Q: The target is large ribosomal subunit protein bL9 from an unclassified Parcubacteria group organism: MKVVLLENVKNLGQAGEVVEVADGYARNFLFPRELAAVATGSHARTAEAQKARATRASEEELATMQRLAELTDQKTIRLERPLGPQEKLHGAVTAKEVVAAIENALHISLPADVVRLPLPIHEPGQHTVTLEFPHGLEAEVTVVVGGKLQDAPRSRKEKTDGGKA

The starting design is a 65-residue minibinder: SMEGFAPEVVDLILRARGKMRAGRSEEIFQEVLMAAHHAKDPREKAALEETVRQLQRQMRKERAQ

Computed backbone of the complex, before any changes:
Amino acid sequence: MKVVLLENVKNLGQAGEVVEVADGYARNFLFPRELAAVATGSHARTAEAQKARATRASEEELATMQRLAELTDQKTIRLERPLGPQEKLHGAVTAKEVVAAIENALHISLPADVVRLPLPIHEPGQHTVTLEFPHGLEAEVTVVVGGKLQDAPRSRKEKTDGGKA
Amino acid sequence: SMEGFAPEVVDLILRARGKMRAGRSEEIFQEVLMAAHHAKDPREKAALEETVRQLQRQMRKERAQ
């Protein structure tokens, strides 16, 4: 008989799925435990619609990842970081900061942990960073880290505060 | 090695290699990507994902020419 699952049942299916089971299994195990109910044609149509929706959502997520990979690939992103001693940055640039810089520059949202950065960036200059998306999708981004001087400011930059001829 | 892979997976990977050699990588990219997405066998999935990476790198070269 066809039954609709009311809860996830190991080795049988997830809640909301319509499955074919032996009549005795349904009547003596599933129904008494409220794990399933008799499926109607309405349940079958609902289960098929839910499966189709899940398939579309999965394919749409893949298309989104592909679009993100294409948008980011071969882009150059600039990032400023204060200079510390010995021509090193005043604090290393992390993978999370690289993601934020790309998101801000391109006005996109990236998955967590998409940036592959084995070591944080400690030096100014050009750095090639790989983005790893699902299913083998990749992008290469050039991150240009500029060294920013961080001396104590003496005053505001009011270069046009009282311009006169 | 593709030993033990389903014939359709072997065929797809070989066709992808042929497309890359011909400078036509974009023609097969979506088919390989969808195959990697749907693959159930971990060895087949890994090979398809590597093929996706190879296609992307080759497509970058093809677009720069």

How does it sit?

A: Its second helix lies against the target's helical face, from Ser58 to Gln66, and reaches His135 and Leu137. Its third follows the target's His135–Gly136 loop into the adjoining strand and extends to Asp73. All structures and binding changes here are computed predictions, not measurements.

Q: What does L33F/R53E do?

A: This variant ranks far worse, with no reliable placement on the target. Binder Leu33 nestles against target Leu62, Gln66 and Leu137, where a ring may not fit. Binder Arg53 lies beside target Gly136 and Glu138, which could repel a glutamate.

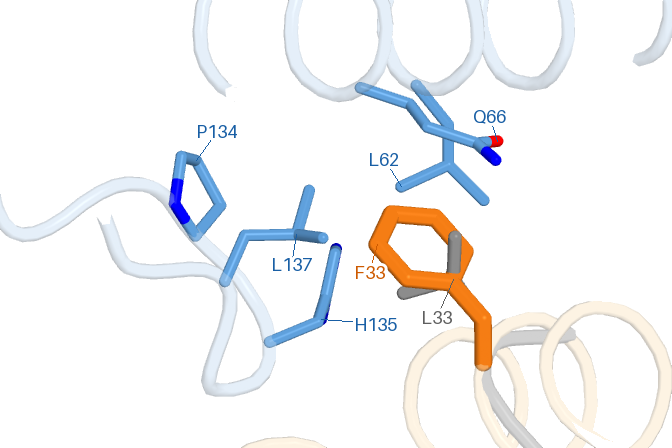
L33F on the earlier pose near target Leu62, Gln66 and Leu137, with the old side chain gray, the new orange and target residues blue. The close-ups each come from a single predicted structure, whose polar contacts are dashed; the text follows the consensus of the predictions, so the two can differ.

Q: And H38W/Q56T?

A: The pair ranks better and becomes the incumbent, the best design so far. Binder His38 only grazes target Glu59, whereas tryptophan's broader ring rests on Thr55 and Glu59. Binder Thr56 gives up glutamine's hydrogen bond to the target's Glu138 backbone, but binder Arg60 gains a salt bridge with Glu138. Neither replacement can be credited alone.

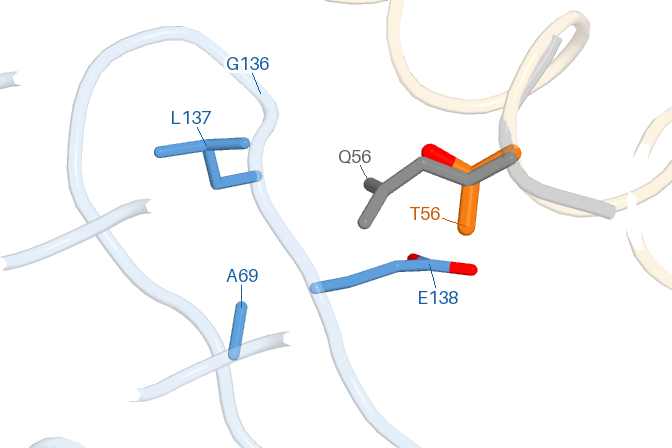
Q56T beside target Leu137 and Glu138.

Q: What about H37R, in the second helix?

A: It is predicted to improve binding and is carried forward. Arginine loses histidine's hydrogen bond to target His135 but keeps the one to Ser58, and still lies against Leu62 and His135. The contacts show no obvious gain, though nearby acidic target residues may welcome the charge.

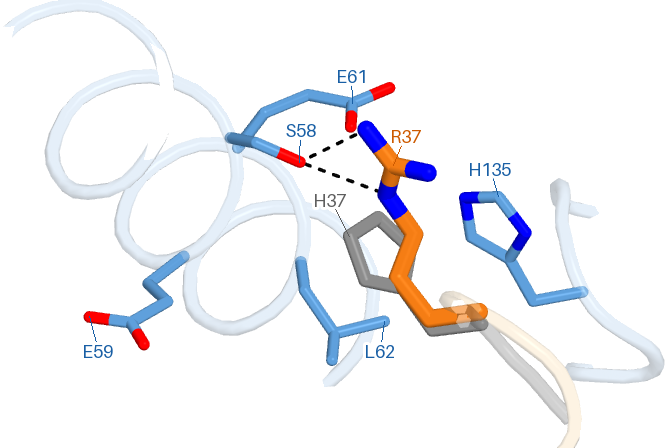
H37R among target Ser58, Leu62 and His135.

Q: How does R37N/E49D fare?

A: It is computed to be unfavorable. Binder Asn37 hydrogen-bonds to target Ser58 and His135 but lacks arginine's charge and reach, while the shorter binder Asp49 loses target Gly136. An extra hydrogen bond apparently does not compensate.

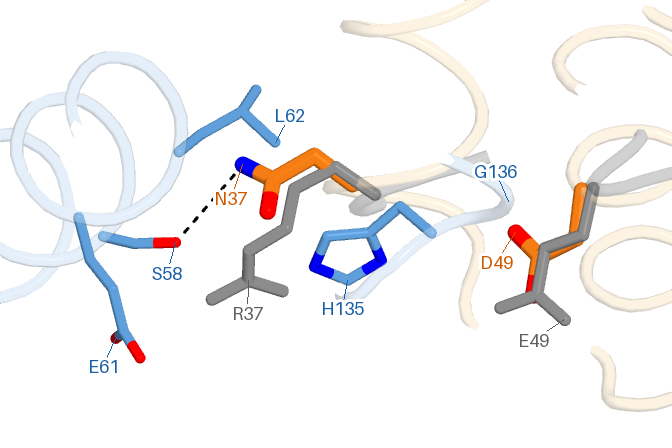
R37N/E49D near target Ser58, His135 and Gly136.

Q: What happens with K45Y/R57K?

A: The variant ranks far worse, and its position becomes uncertain. Binder Lys45 hydrogen-bonds to target His135, and binder Arg57 forms a salt bridge with target Glu138. Tyrosine may crowd the loop, or lysine may pair less well.

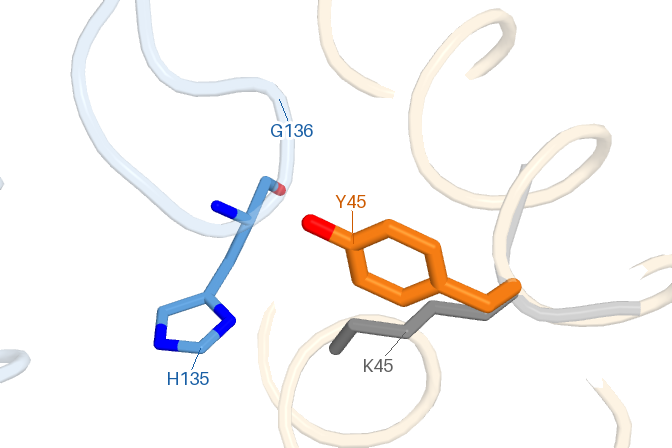
K45Y on the earlier pose, by target His135 and Gly136.

Q: And E49L/V52L?

A: These are predicted to be very harmful, leaving no dependable pose. Binder Glu49 and Val52 both lie against target Gly136. Glycine lets a helix approach closely, so leucines might obstruct that fit.

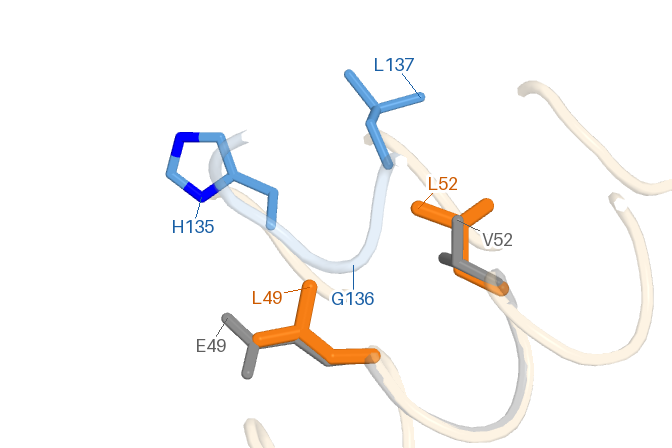
E49L/V52L on the earlier pose, facing target His135, Gly136 and Leu137.

Q: What does K45R/E49M give?

A: A far worse ranking, again without a trustworthy pose. Both binder positions meet target His135 in the incumbent. Arginine preserves the charge at 45, whereas methionine removes a carboxylate from beside the histidine.

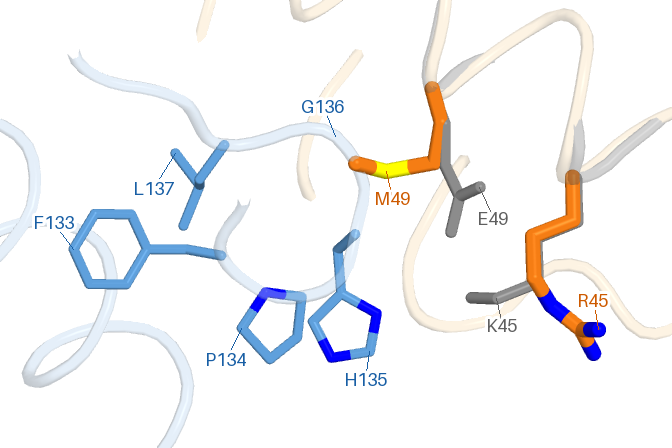
K45R/E49M on the earlier pose, near target His135 and Gly136.

Q: And K45R alone?

A: It is predicted to be harmless, ranking about level, and the incumbent stays. Binder Arg45 makes no lasting target contact, so lysine's hydrogen bond to target His135 seems dispensable. That points to E49M as the previous variant's problem.

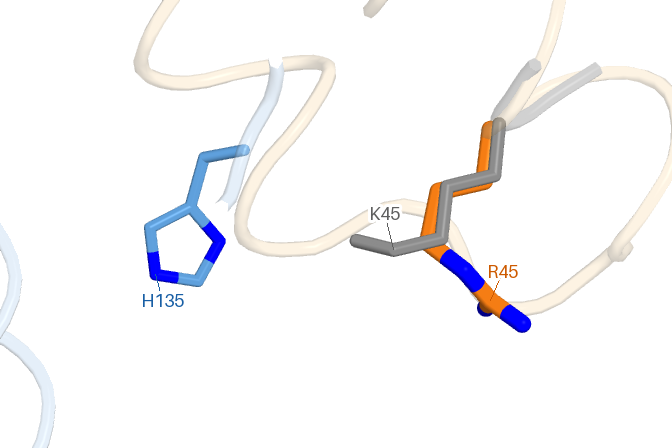
K45R beside target His135.

Q: What about L33F/R53Q?

A: The combination is computed to be strongly unfavorable and cannot be placed with confidence. Glutamine brings no negative charge toward target Glu138, so repulsion cannot explain both L33F variants. Crowding by binder Phe33 could, although both also remove binder Arg53.

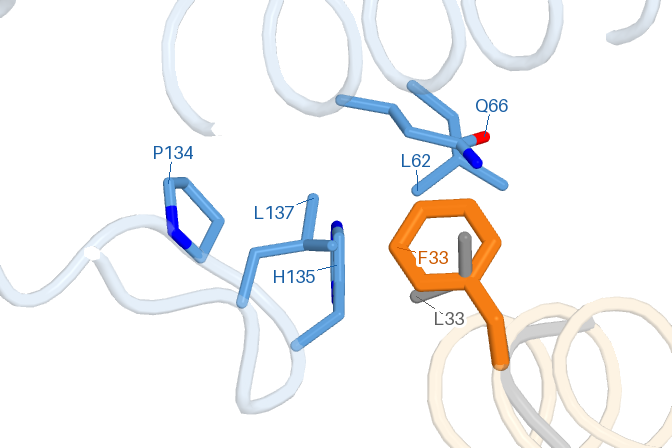
L33F on the earlier pose, among target Leu62, Gln66 and Leu137.

Q: How does A36V/R60K do?

A: It is predicted to impair binding severely, with no convincing pose. The incumbent's Arg60 bridges to target Asp73, Glu138 and Glu140, a cluster lysine may span poorly. Alternatively, valine may be too bulky where binder Ala36 just brushes target His135.

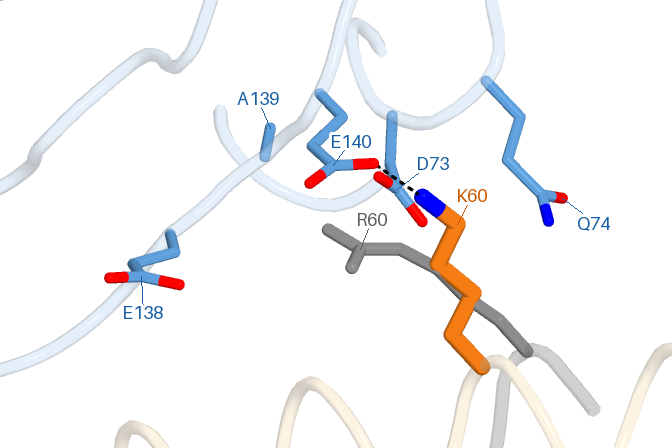
R60K near target Asp73, Glu138 and Glu140.

Q: And R37L/T56V?

A: This variant ranks better and takes over as incumbent. Binder Leu37 forgoes the hydrogen bond to target Ser58 and fits against Glu59, Leu62 and His135. Binder Val56 settles on target Glu138, which threonine scarcely reaches. Binder Glu49 also replaces Lys45 as the hydrogen-bond partner of target His135. Closer nonpolar packing plausibly helps, though the two contributions cannot be separated.

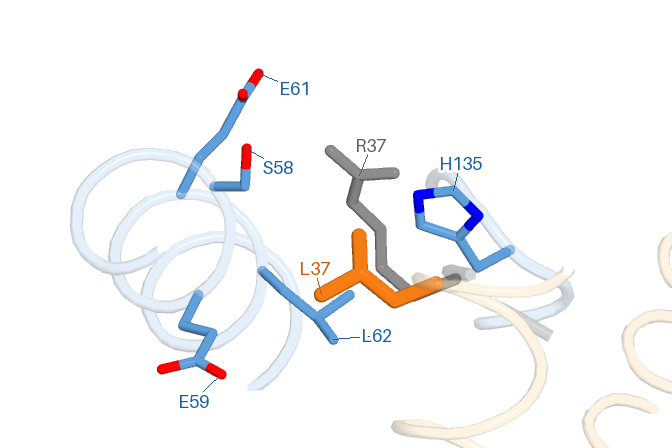
R37L among target Ser58, Glu59, Leu62 and His135.

Q: What does Q30V/V56I do?

A: It is predicted to be very harmful. Binder Val30 cannot make glutamine's hydrogen bond to target Gln66. Binder Ile56 adds contact with target Leu137, but binder Glu49 loses its hydrogen bond to target His135. The polar losses may outweigh the added packing.

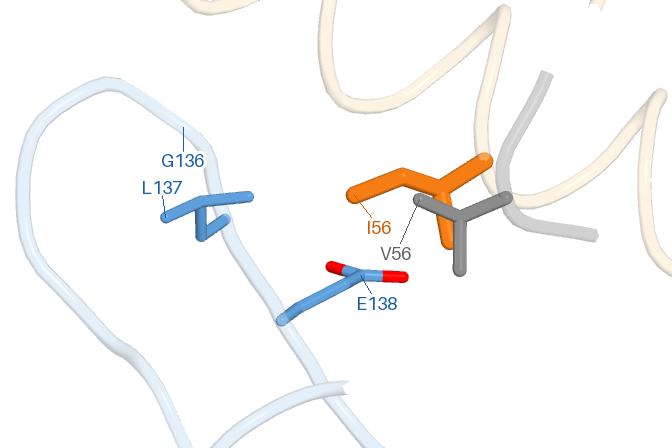
V56I beside target Leu137 and Glu138.

Q: What about L37F/E49Q?

A: The ranking is far worse. Binder Phe37 adds target Ser58 to leucine's contacts, while binder Gln49 touches target His135 without hydrogen-bonding. Binder Phe29 and Val52 also lose contacts, suggesting a disturbed fit.

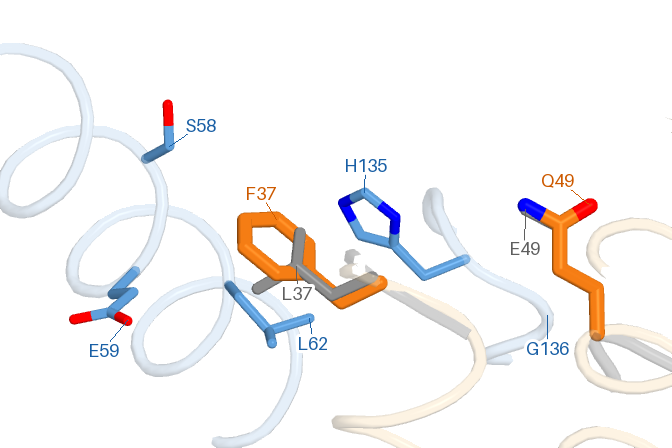
L37F/E49Q near target Ser58, Leu62 and His135, with the old binder laid onto the new pose.

Q: And D11S/W38H?

A: Together they are computed to be strongly unfavorable. Binder position 11, in the first helix, stays clear of the target either way. Binder His38 hydrogen-bonds to target Glu59 but loses tryptophan's coverage of Thr55 and Ser58. The smaller ring is the likelier cause, although serine could affect the fold.

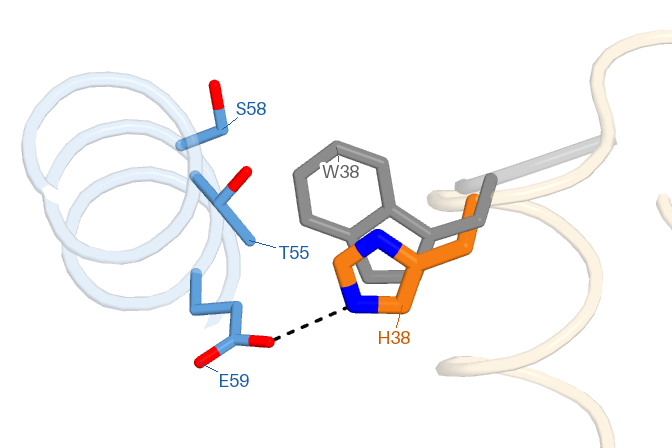
W38H by target Thr55, Ser58 and Glu59.

Q: How does E49F/R53K fare?

A: It ranks far worse, with the pose unresolved. Phenylalanine cannot reproduce binder Glu49's hydrogen bond to target His135, and lysine may cover target Gly136 less well than binder Arg53.

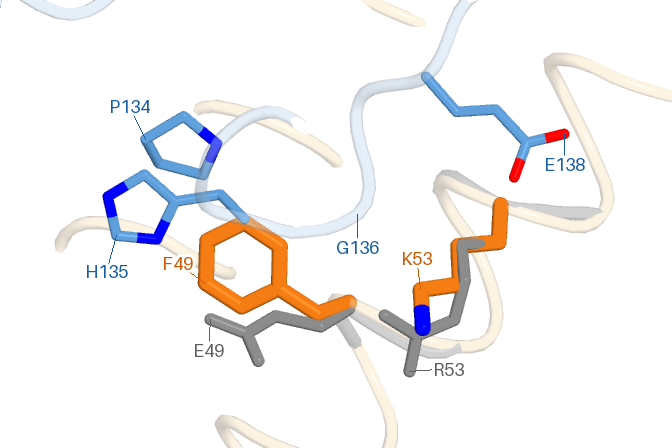
E49F/R53K on the earlier pose, near target His135 and Gly136.

Q: What happens with K45R/V52I?

A: This pair is predicted to impair binding. Binder Lys45 now hardly meets target His135, and arginine has no stable contact. Binder Ile52 keeps target His135 and Gly136 but loses Leu137. Since K45R was neutral on an earlier incumbent, isoleucine is the main suspect.

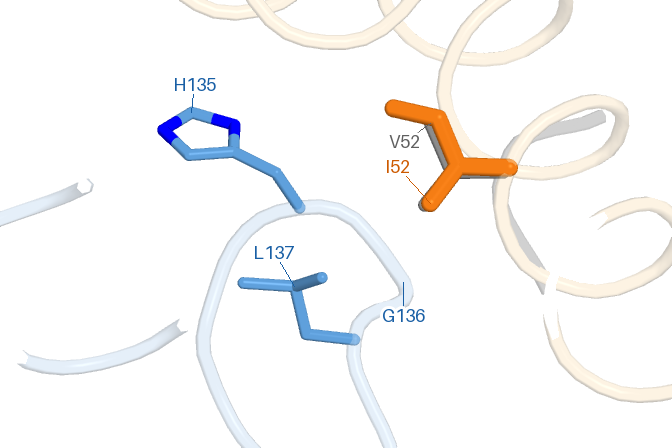
V52I facing target His135, Gly136 and Leu137.

Q: And V52A?

A: Alanine ranks far worse and yields no reliable pose. Binder Val52 fits against target His135, Gly136 and Leu137, and removing its methyl groups probably leaves a gap. With the larger residues also in poorer variants, this site appears selective for size.

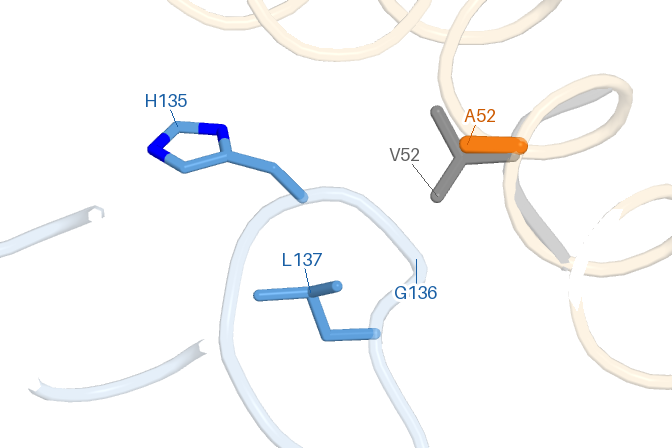
V52A on the earlier pose, facing target His135, Gly136 and Leu137.

Q: What about L37I/R53L?

A: The predicted effect is very harmful, and the placement is uncertain. Isoleucine branches nearer the backbone than binder Leu37 and may sit poorly against target Leu62 and His135. Leucine at 53 removes the binder's positive charge near target Gly136. Either could be responsible.

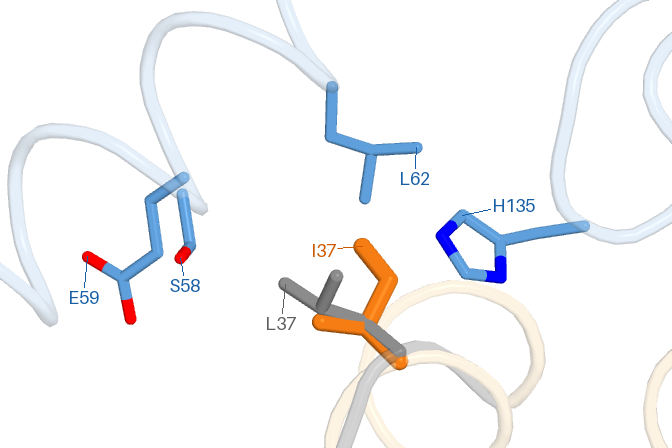
L37I on the earlier pose, near target Glu59, Leu62 and His135.

Q: Which design is best overall?

A: The one carrying H37L/H38W/Q56V, which ranks far better than the start and has a confidently predicted interface: SMEGFAPEVVDLILRARGKMRAGRSEEIFQEVLMAALWAKDPREKAALEETVRQLVRQMRKERAQ

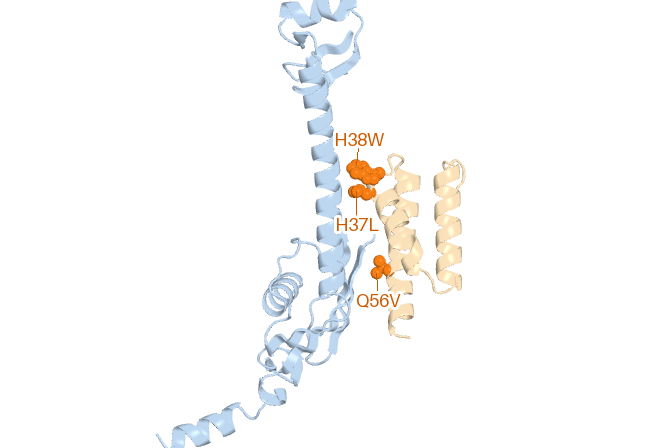
The final complex, with the target pale blue, the binder pale orange and side chains that differ from the start as orange spheres.

Q: What does this target want from a binder?

A: The predictions favor a snug nonpolar center with polar contacts around it. Binder Phe29, Leu33 and Leu37 cover the patch formed by target Leu62, His135 and Leu137. Binder Met34 and the broad ring of Trp38 lie along the target helix, and compact valines at 52 and 56 fit the target's loop and strand.

Around these, the predictions favor binder Gln30 bonding to target Gln66, binder Glu49 bonding to target His135, and binder Arg53 over target Gly136. Binder Arg57 and Arg60 supply positive charge to the target's acidic side, at Asp73, Glu138 and Glu140.

The clearest thing to avoid is shrinking binder Val52. Variants that enlarge it, put phenylalanine at 33 or 37, shrink Trp38, or replace Gln30, Glu49 or those arginines also rank worse, though that evidence comes from paired replacements.